Q: How can a nanobody grip a site that mixes greasy side chains on strands with polar loops and an acidic tail? The target is a GFA family protein from Pleomorphomonadaceae.

Target sequence: MTGHVLTGGCLCGSIRYEFDASEAVVDLCHCATCRKSTGGATVAWAQVKPSAFALTRGVPAKYQSSSKGWRHFCGRCGGQLFMSDPAGHSIGVTVGSLDDADAVTLSAHGWDGSRPRWLCLSDDLPRYPADPPYDEVD

Starting nanobody: QVQLVESGGGLVQPGGSLRLSCVDSRSSDSIYTMNWYRQAPGKERELVAALSDEGTTYYADSVKGRFTISRDNAKNTVYLQMRDLKPEDTAVYYCNLRIRFSRRRGPWGQGTQVTVSS

Co-folded model of the target and the binder:
Amino acid sequence: MTGHVLTGGCLCGSIRYEFDASEAVVDLCHCATCRKSTGGATVAWAQVKPSAFALTRGVPAKYQSSSKGWRHFCGRCGGQLFMSDPAGHSIGVTVGSLDDADAVTLSAHGWDGSRPRWLCLSDDLPRYPADPPYDEVD
Amino acid sequence: QVQLVESGGGLVQPGGSLRLSCVDSRSSDSIYTMNWYRQAPGKERELVAALSDEGTTYYADSVKGRFTISRDNAKNTVYLQMRDLKPEDTAVYYCNLRIRFSRRRGPWGQGTQVTVSS
Repeated sequence: MTGHVLTGGCLCGSIRYEFDASEAVVDLCHCATCRKSTGGATVAWAQVKPSAFALTRGVPAKYQSSSKGWRHFCGRCGGQLFMSDPAGHSIGVTVGSLDDADAVTLSAHGWDGSRPRWLCLSDDLPRYPADPPYDEVD
Repeated sequence: QVQLVESGGGLVQPGGSLRLSCVDSRSSDSIYTMNWYRQAPGKERELVAALSDEGTTYYADSVKGRFTISRDNAKNTVYLQMRDLKPEDTAVYYCNLRIRFSRRRGPWGQGTQVTVSS
């Protein structure tokens, strides 16, 4: 199976990336700030170890959306690509920027309490009003 | 290790107000959501309010319009302002953080008791 490394980038091709998806967790975030940032009704995110992620072309523009959070996007076409923190603890990659969006499997819904009422999804996945539970470490 | 300390609980009459505080004594440097949970005796913990790093809020239906969550980043403090308190709000209130896009567990505080009775 060749699905361990996934590739993606922005619409215009100026920014490209790759990451090892072998341990990636994917969820939908229905929060308001994801909607405002992307203009989409919801955003699917792949949770990626920072050590597993690399830019392969270009340098994205970035917007500091909170005291610790940075949203990275293509300055030329506007494509939203990933979100990171300066401590290097996490990277979230937008599934919509993957070359093959079907290469991932959705595991949960986060911030379902903020989901627009008209957005109806029929899957049986867990739905959390805020962040999904993350695995405990120690 | 990050430690969370809750304060501001107490005894109050119905209709009263309290403001709970949650202080992160070690100053987290990760993207996180701060959550307030409550647990009444014999019941499971329930999420009452949440505030994301970017300012998105969630409130349980039972407290919507009465409770307000906010953050003062300079003090590493998250507040839960509770107004129009009712006997059913009686519980131990806990703060907890969840680090976004990470498998690392954020800590829990020890809790602060809120009692609403006449």

A: It has to cover nonpolar surface while finding partners for the polar groups it takes out of water. All structures and outcomes here are computed, not measured.

Q: What is the expected binding outcome of I31V with N35R, in the binder's CDR1?

A: Probably diminished binding. Binder Ile31 rests against target Lys68, Gly69, Met83, Ser84 and Asp85, while the shorter valine reaches only Lys68 and Asp85. The new arginine merely grazes target Asp131. Lost packing is a plausible cause, though the edits are not separated.

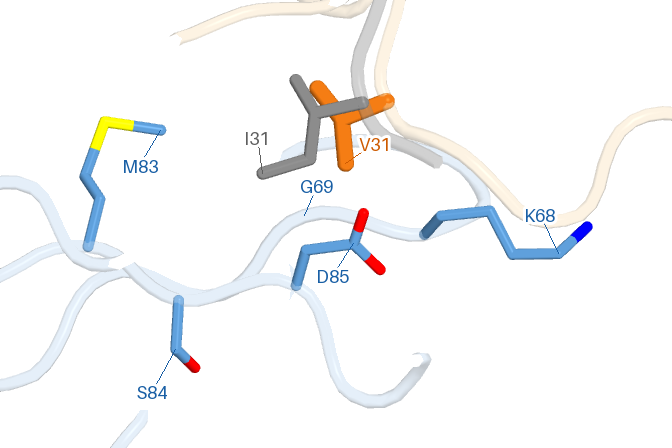
I31V beside target Lys68, Met83 and Asp85, with the old side chain gray, the new one orange and target residues blue. Only one of the repeated predictions is pictured each time, with dashes for its possible hydrogen bonds; the text follows the consensus of the predictions, so the two can differ.

Q: Would Y58G in CDR2, with I99V and R105L in CDR3, be considered affinity-maturing?

A: No, predicted affinity erodes sharply. Glycine removes the binder ring that lay against target Trp111 and Pro129, whereas binder Ile99 and Arg105 had little contact to lose. The variant cannot be placed reliably on the target, so blaming the missing ring is only an inference.

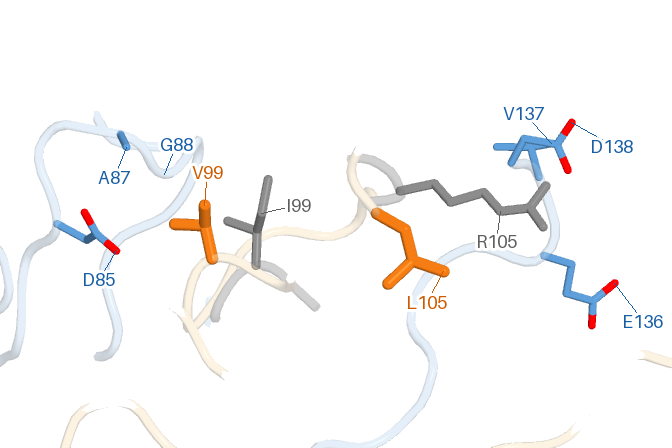
R105L and I99V, with target Asp85, Ala87, Glu136 and Val137.

Q: Is the D29F, T56D, I99P variant stronger or weaker than the running best, still the starting design?

A: Weaker, as modelled. Binder Asp56 gains hydrogen bonds to target Ala32 and Thr33, and the proline meets target His89. But CDR1 loosens: position 29 leaves target Ala87, Ser30 loses its bond to target His89, and Ile31 slips off target Met83 and Ser84. Those losses may outweigh the gains.

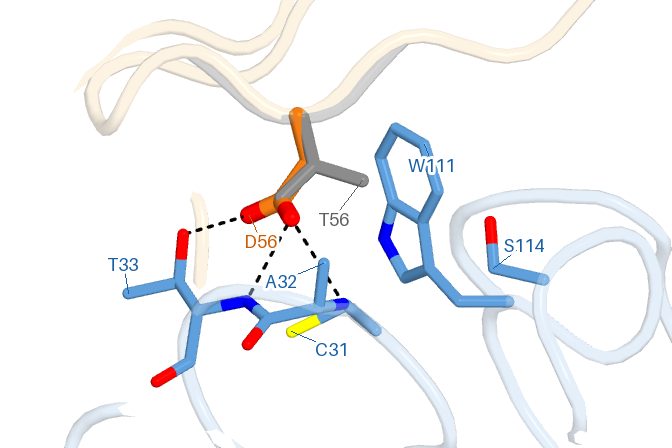
T56D, with target Cys31, Ala32, Thr33 and Trp111.

Q: Does I31M with R105Q confer improved recognition of the target?

A: No, predicted recognition is about the same. Methionine touches the same target residues as isoleucine, and binder position 105 only skims the tail before and after. Binder Arg100 picks up target Met83, but the starting design stays.

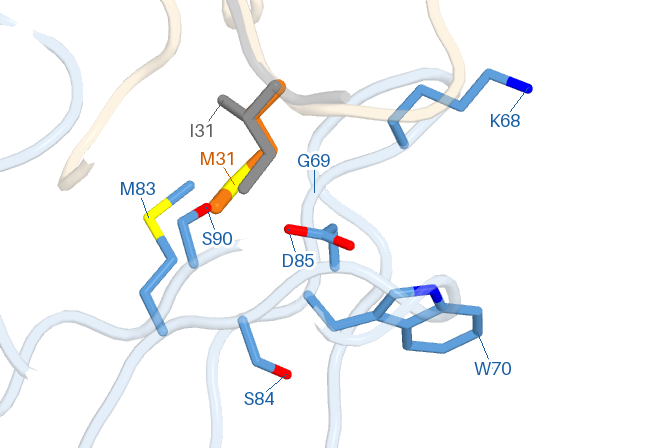
I31M, with target Lys68, Gly69, Met83 and Asp85.

Q: Claim: the I31M, T56D, G106S variant binds better than the running best. Agree or disagree?

A: Agree, it is predicted to bind better, and all three edits carry forward. In CDR2, Asp56 keeps threonine's contacts with target Cys31 and Trp111, adding hydrogen bonds to the target's Ala32 and Thr33 backbone and Thr33 side chain. These residues begin a helix, where exposed amides suit a carboxylate. That may explain the gain, although no edit is isolated. Binder Met31 covers much the same patch as before, Ser106 has no lasting contact, and Glu54 loses its bond to target Thr33.

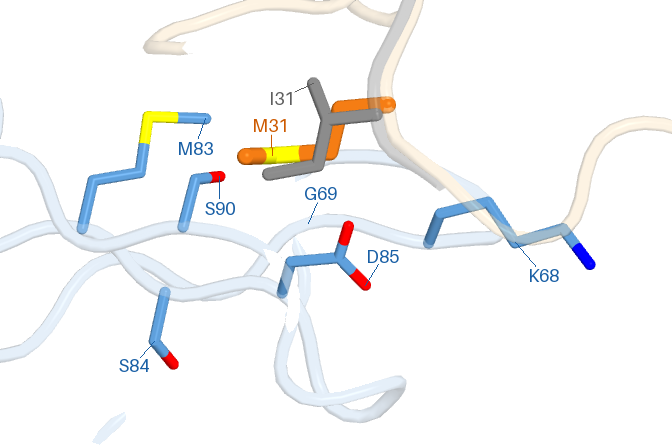
I31M, with target Lys68, Met83, Ser84 and Asp85.

Q: Does the S30T, M31S, S52N variant bind more tightly than this new running best?

A: No, less tightly in the prediction. Binder Thr30 adds a hydrogen bond to target Asp85, and Asn52 stays against target Trp111. However, serine at binder position 31 gives up target Lys68, Gly69 and Met83, again suggesting that this patch needs a larger nonpolar side chain.

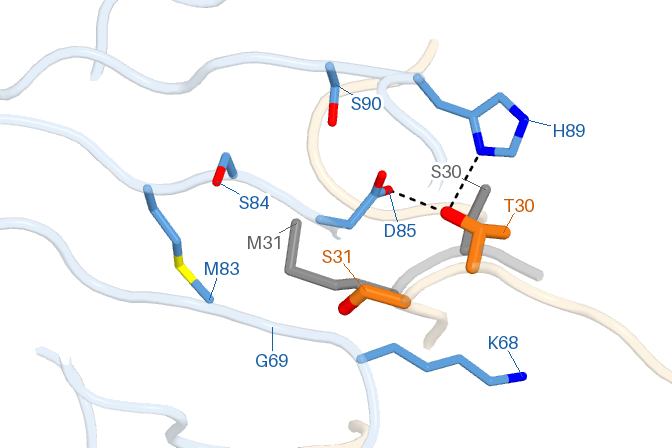
M31S and S30T, with target Lys68, Met83, Asp85 and His89.

Q: What is the expected outcome of S52D alone?

A: Probably diminished binding. Both side chains at this CDR2 position sit against target Trp111, so the contacts do not explain the drop. Perhaps stripping water from a carboxylate beside an aromatic ring costs too much.

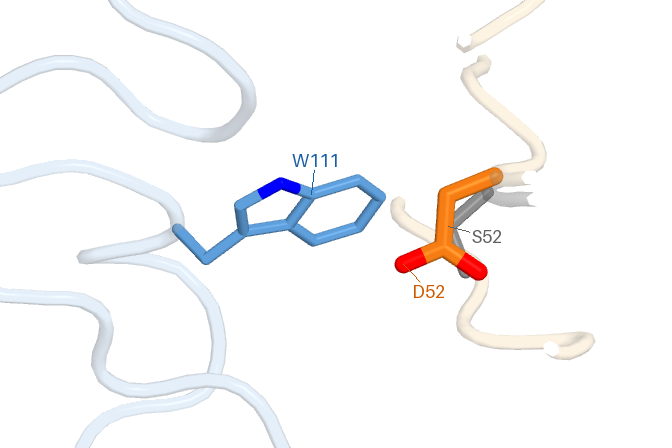
S52D, with target Trp111.

Q: Would S30D with Y58K mature affinity?

A: No, computed affinity erodes. Binder Asp30 keeps the hydrogen bond to target His89 but brings negative charge near target Asp85. Binder Lys58 retains tyrosine's neighbours, target Trp111, Gly113 and Pro129, without offering a flat ring. Either could hurt, despite new CDR3 bonds to the target's backbone.

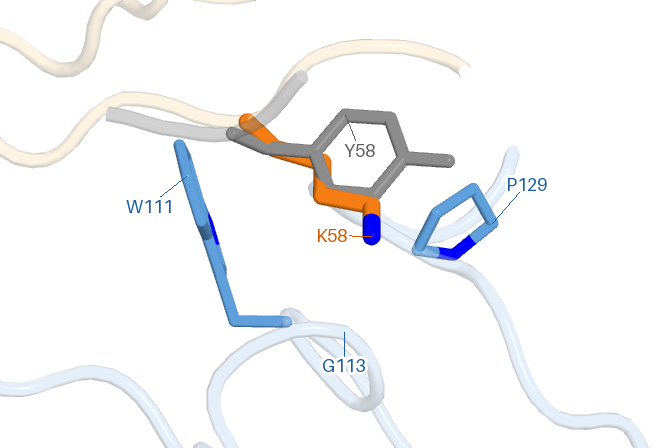
Y58K, with target Trp111, Gly113 and Pro129.

Q: Is the T33S, R98K variant stronger or weaker than the running best?

A: Stronger by prediction, and both edits are kept. Binder Ser33 preserves the hydrogen bond to target Asp131 while shedding threonine's packing against it and Trp111. In CDR3, Arg98 lay against target Asp131 and Pro133; lysine instead bonds to the Asp131 backbone and touches target Tyr134. Binder Asp29 also gains a salt bridge to target Lys68. The smaller pair may let the tail settle more comfortably.

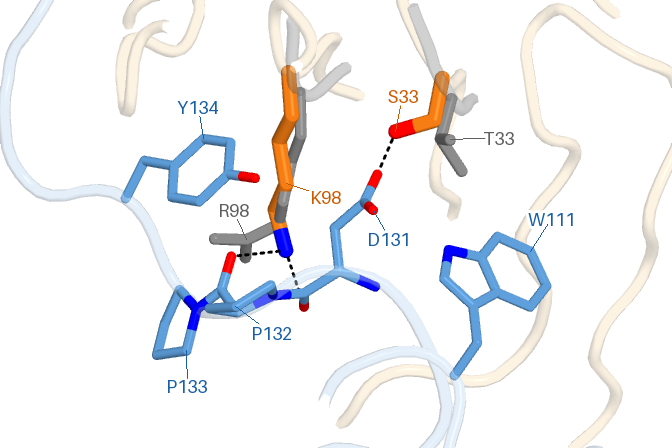
R98K and T33S, with target Trp111, Asp131 and Tyr134.

Q: Does F101E with R105Q improve recognition?

A: No, modelled recognition worsens. Binder Phe101 covers target Trp45, Gln47, Met83, Ile91 and Gly92, a largely nonpolar strand surface. Glutamate abandons it for target Ser90 and sits near the like-charged Asp85. Binder Gln105 still follows the tail, so the lost ring seems the likelier cause.

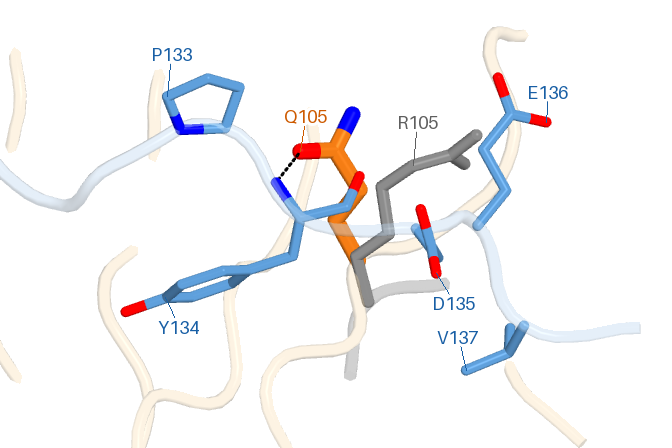
R105Q, with target Tyr134, Asp135, Glu136 and Val137.

Q: Claim: S33L, R103W and S106G together make a better binder. Agree or disagree?

A: Disagree; predicted binding is far worse. Leucine touches target Asp131 but cannot supply serine's hydrogen bond. Tryptophan keeps arginine's contacts with target Val25 and Tyr134 while removing positive charge from an acidic neighbourhood, and glycine stays out of contact. CDR1 also loses interactions with target Lys68 and His89, so several effects may contribute.

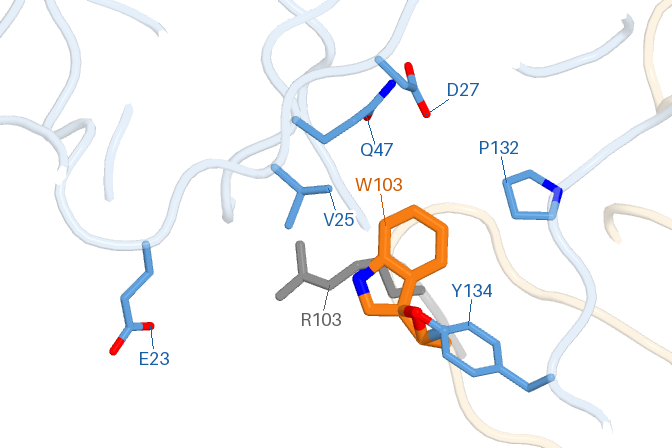
R103W, with target Val25, Asp27 and Tyr134.

Q: Does the S102Y variant bind more tightly than the running best?

A: No, it is expected to bind less tightly. Either residue at this CDR3 position only brushes the target. Binder Arg105, however, loses its hold on target Tyr134, suggesting that the added bulk disturbs the neighbouring loop or tail.

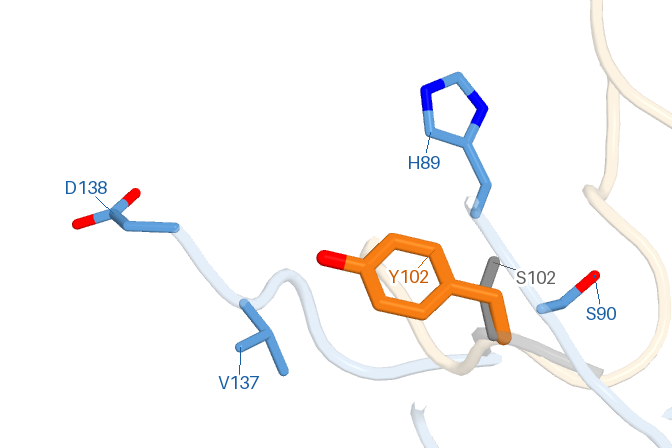
S102Y, with target His89, Ser90 and Val137.

Q: What binding outcome is expected from Y58M with R103L?

A: Probably diminished binding. Methionine still meets target Trp111 and Pro129, though perhaps less snugly than a ring. Leucine keeps target Tyr134 but loses Val25, and binder Arg105 no longer rests on that tyrosine. Neither edit can be singled out.

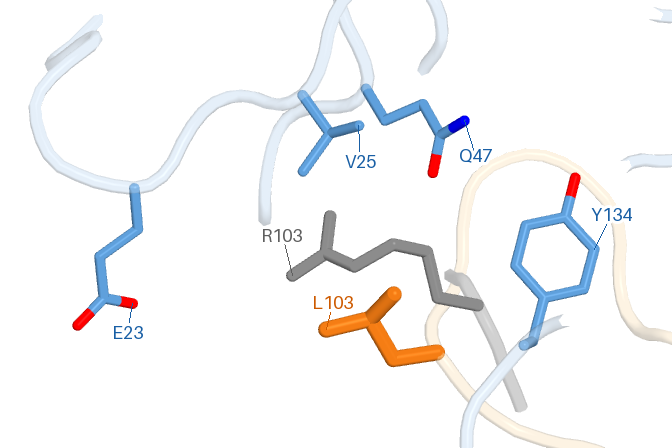
R103L, with target Val25, Gln47 and Tyr134.

Q: Would R105Q alone count as affinity-maturing?

A: Yes, predicted affinity matures, making this the running best. Glutamine keeps the contacts with target Tyr134 and leans on Glu136, while the backbone pairing shifts from target Glu136 and Asp138 to Asp135 and Val137. Binder Arg103 gains a hydrogen bond to target Gln47, although the salt bridge to target Lys68 goes. A better alignment with the tail may matter more here than charge. The earlier variants containing this edit had other changes that may have masked it.

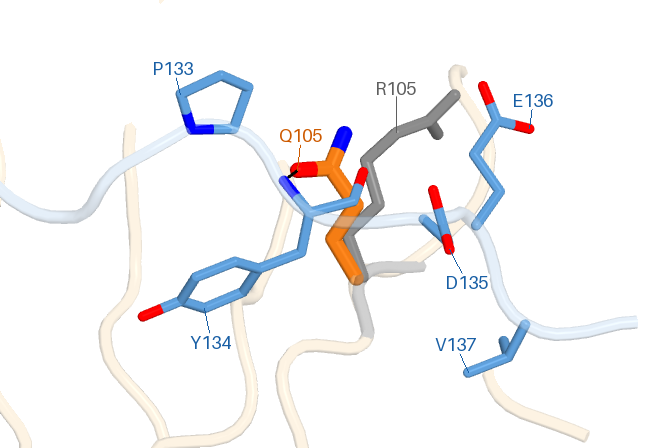
R105Q, with target Pro133 through Val137.

Q: Is the D56K, R104Y, Q105H variant a stronger or weaker binder?

A: Much weaker, as computed. Lysine loses aspartate's hydrogen bonds at the start of the target helix, along with contact to target Cys31 and Trp111. Tyrosine keeps target Val137 but loses arginine's contact with Asp135. Histidine preserves the backbone pairing, so the other two edits look more responsible.

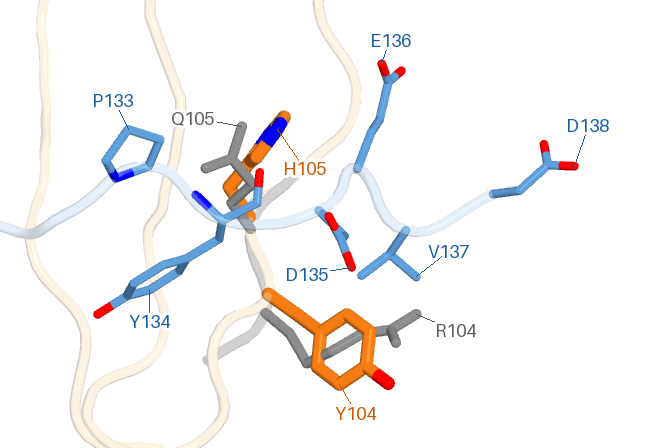
Q105H and R104Y, with target Tyr134, Asp135 and Val137.

Q: Does S30M with R103T confer better recognition?

A: No, recognition is predicted to worsen. Methionine touches target His89 without serine's hydrogen bond. Threonine keeps target Val25 and the backbone bond to Asp135, but forfeits arginine's salt bridge to target Asp27 and its contacts with Gln47 and Tyr134. Both polar losses plausibly matter.

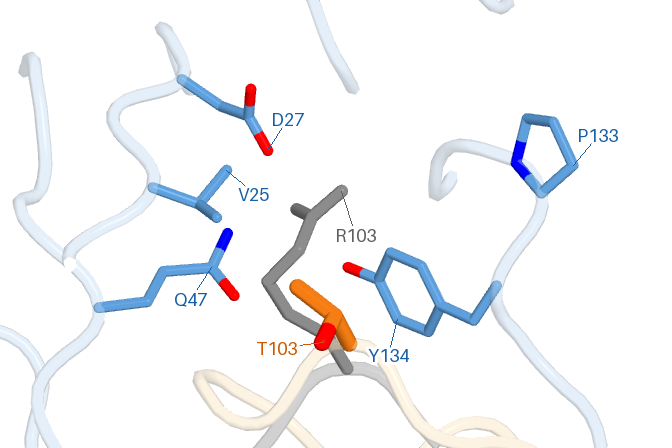
R103T, with target Val25, Asp27, Gln47 and Tyr134.

Q: Claim: the D29T, E54D, T57N variant beats the running best. Agree or disagree?

A: Disagree; modelled binding is far worse. Binder Asp54 keeps the salt bridge to target Arg71 and bonds to Ser65 and Ser66, but lacks glutamate's reach to target Met83. Binder positions 29 and 57 have little contact either way. CDR1 also loses contacts with target Gly69, Met83 and His89, hinting at a wider shift, though the size of the drop is not clearly explained.

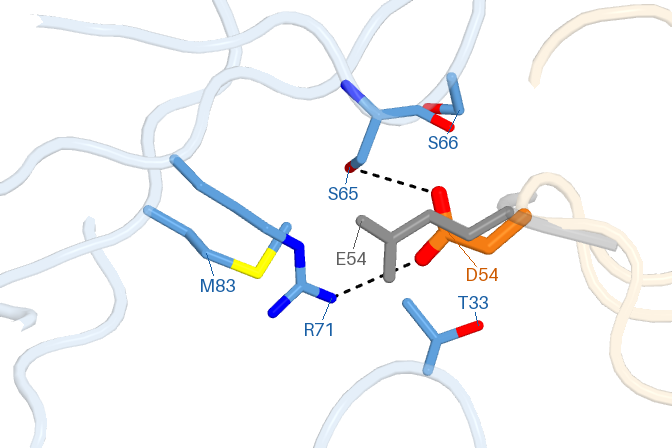
E54D, with target Ser65, Ser66, Arg71 and Met83.

Q: Does the D29Y, L51F, K98W variant bind more tightly?

A: No, far less tightly by prediction. Tryptophan still lies against target Asp131 and Tyr134 but loses lysine's hydrogen bonds to the Asp131 and Pro132 backbone. Binder positions 29 and 51 are marginal contacts at most, yet CDR1 slips from target Lys68, Gly69 and His89. The three bulky rings may distort the loops.

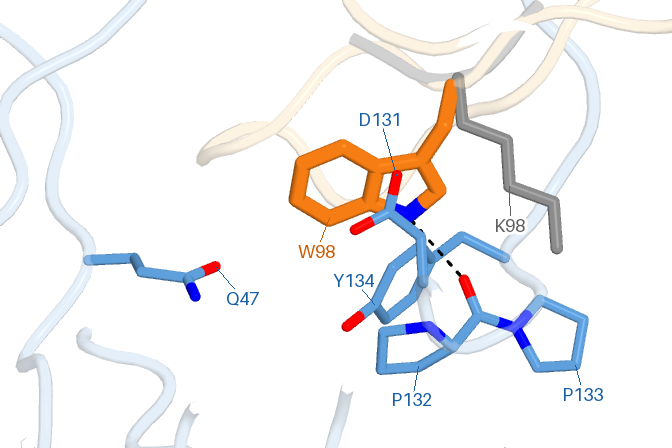
K98W, with target Asp131, Pro132 and Tyr134.

Q: Which design is best overall?

A: The one carrying I31M, T33S, T56D, R98K, R105Q and G106S. It is predicted to bind far better than the start, with a confidently modelled interface.

Its sequence: QVQLVESGGGLVQPGGSLRLSCVDSRSSDSMYSMNWYRQAPGKERELVAALSDEGDTYYADSVKGRFTISRDNAKNTVYLQMRDLKPEDTAVYYCNLKIRFSRRQSPWGQGTQVTVSS

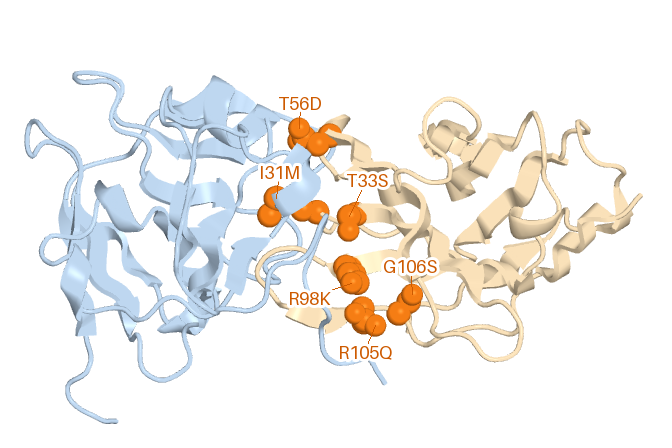
The whole final complex, with the target pale blue, the binder pale orange and side chains that differ from the start as orange spheres.

Q: What does this target want from a binder?

A: The predictions favor substantial nonpolar side chains at binder positions 31, 58 and 101: methionine or isoleucine against target Met83, tyrosine against target Trp111 and Pro129, and phenylalanine on the strands around target Trp45.

Around these, they favor well-placed polar groups. Binder Ser30 and Ser33 bond to target His89 and Asp131, binder Glu54 pairs with target Arg71, and binder Asp56 caps the target helix. In CDR3, Lys98 and Gln105 engage the tail's backbone while Arg103 reaches target Asp27.

They disfavor aspartate at binder position 52 and tyrosine at 102, each seen alone. With less certainty, because the edits come in groups, they also disfavor shrinking the nonpolar contacts, placing acids near target Asp85, and trading hydrogen-bonding side chains for greasy bulk.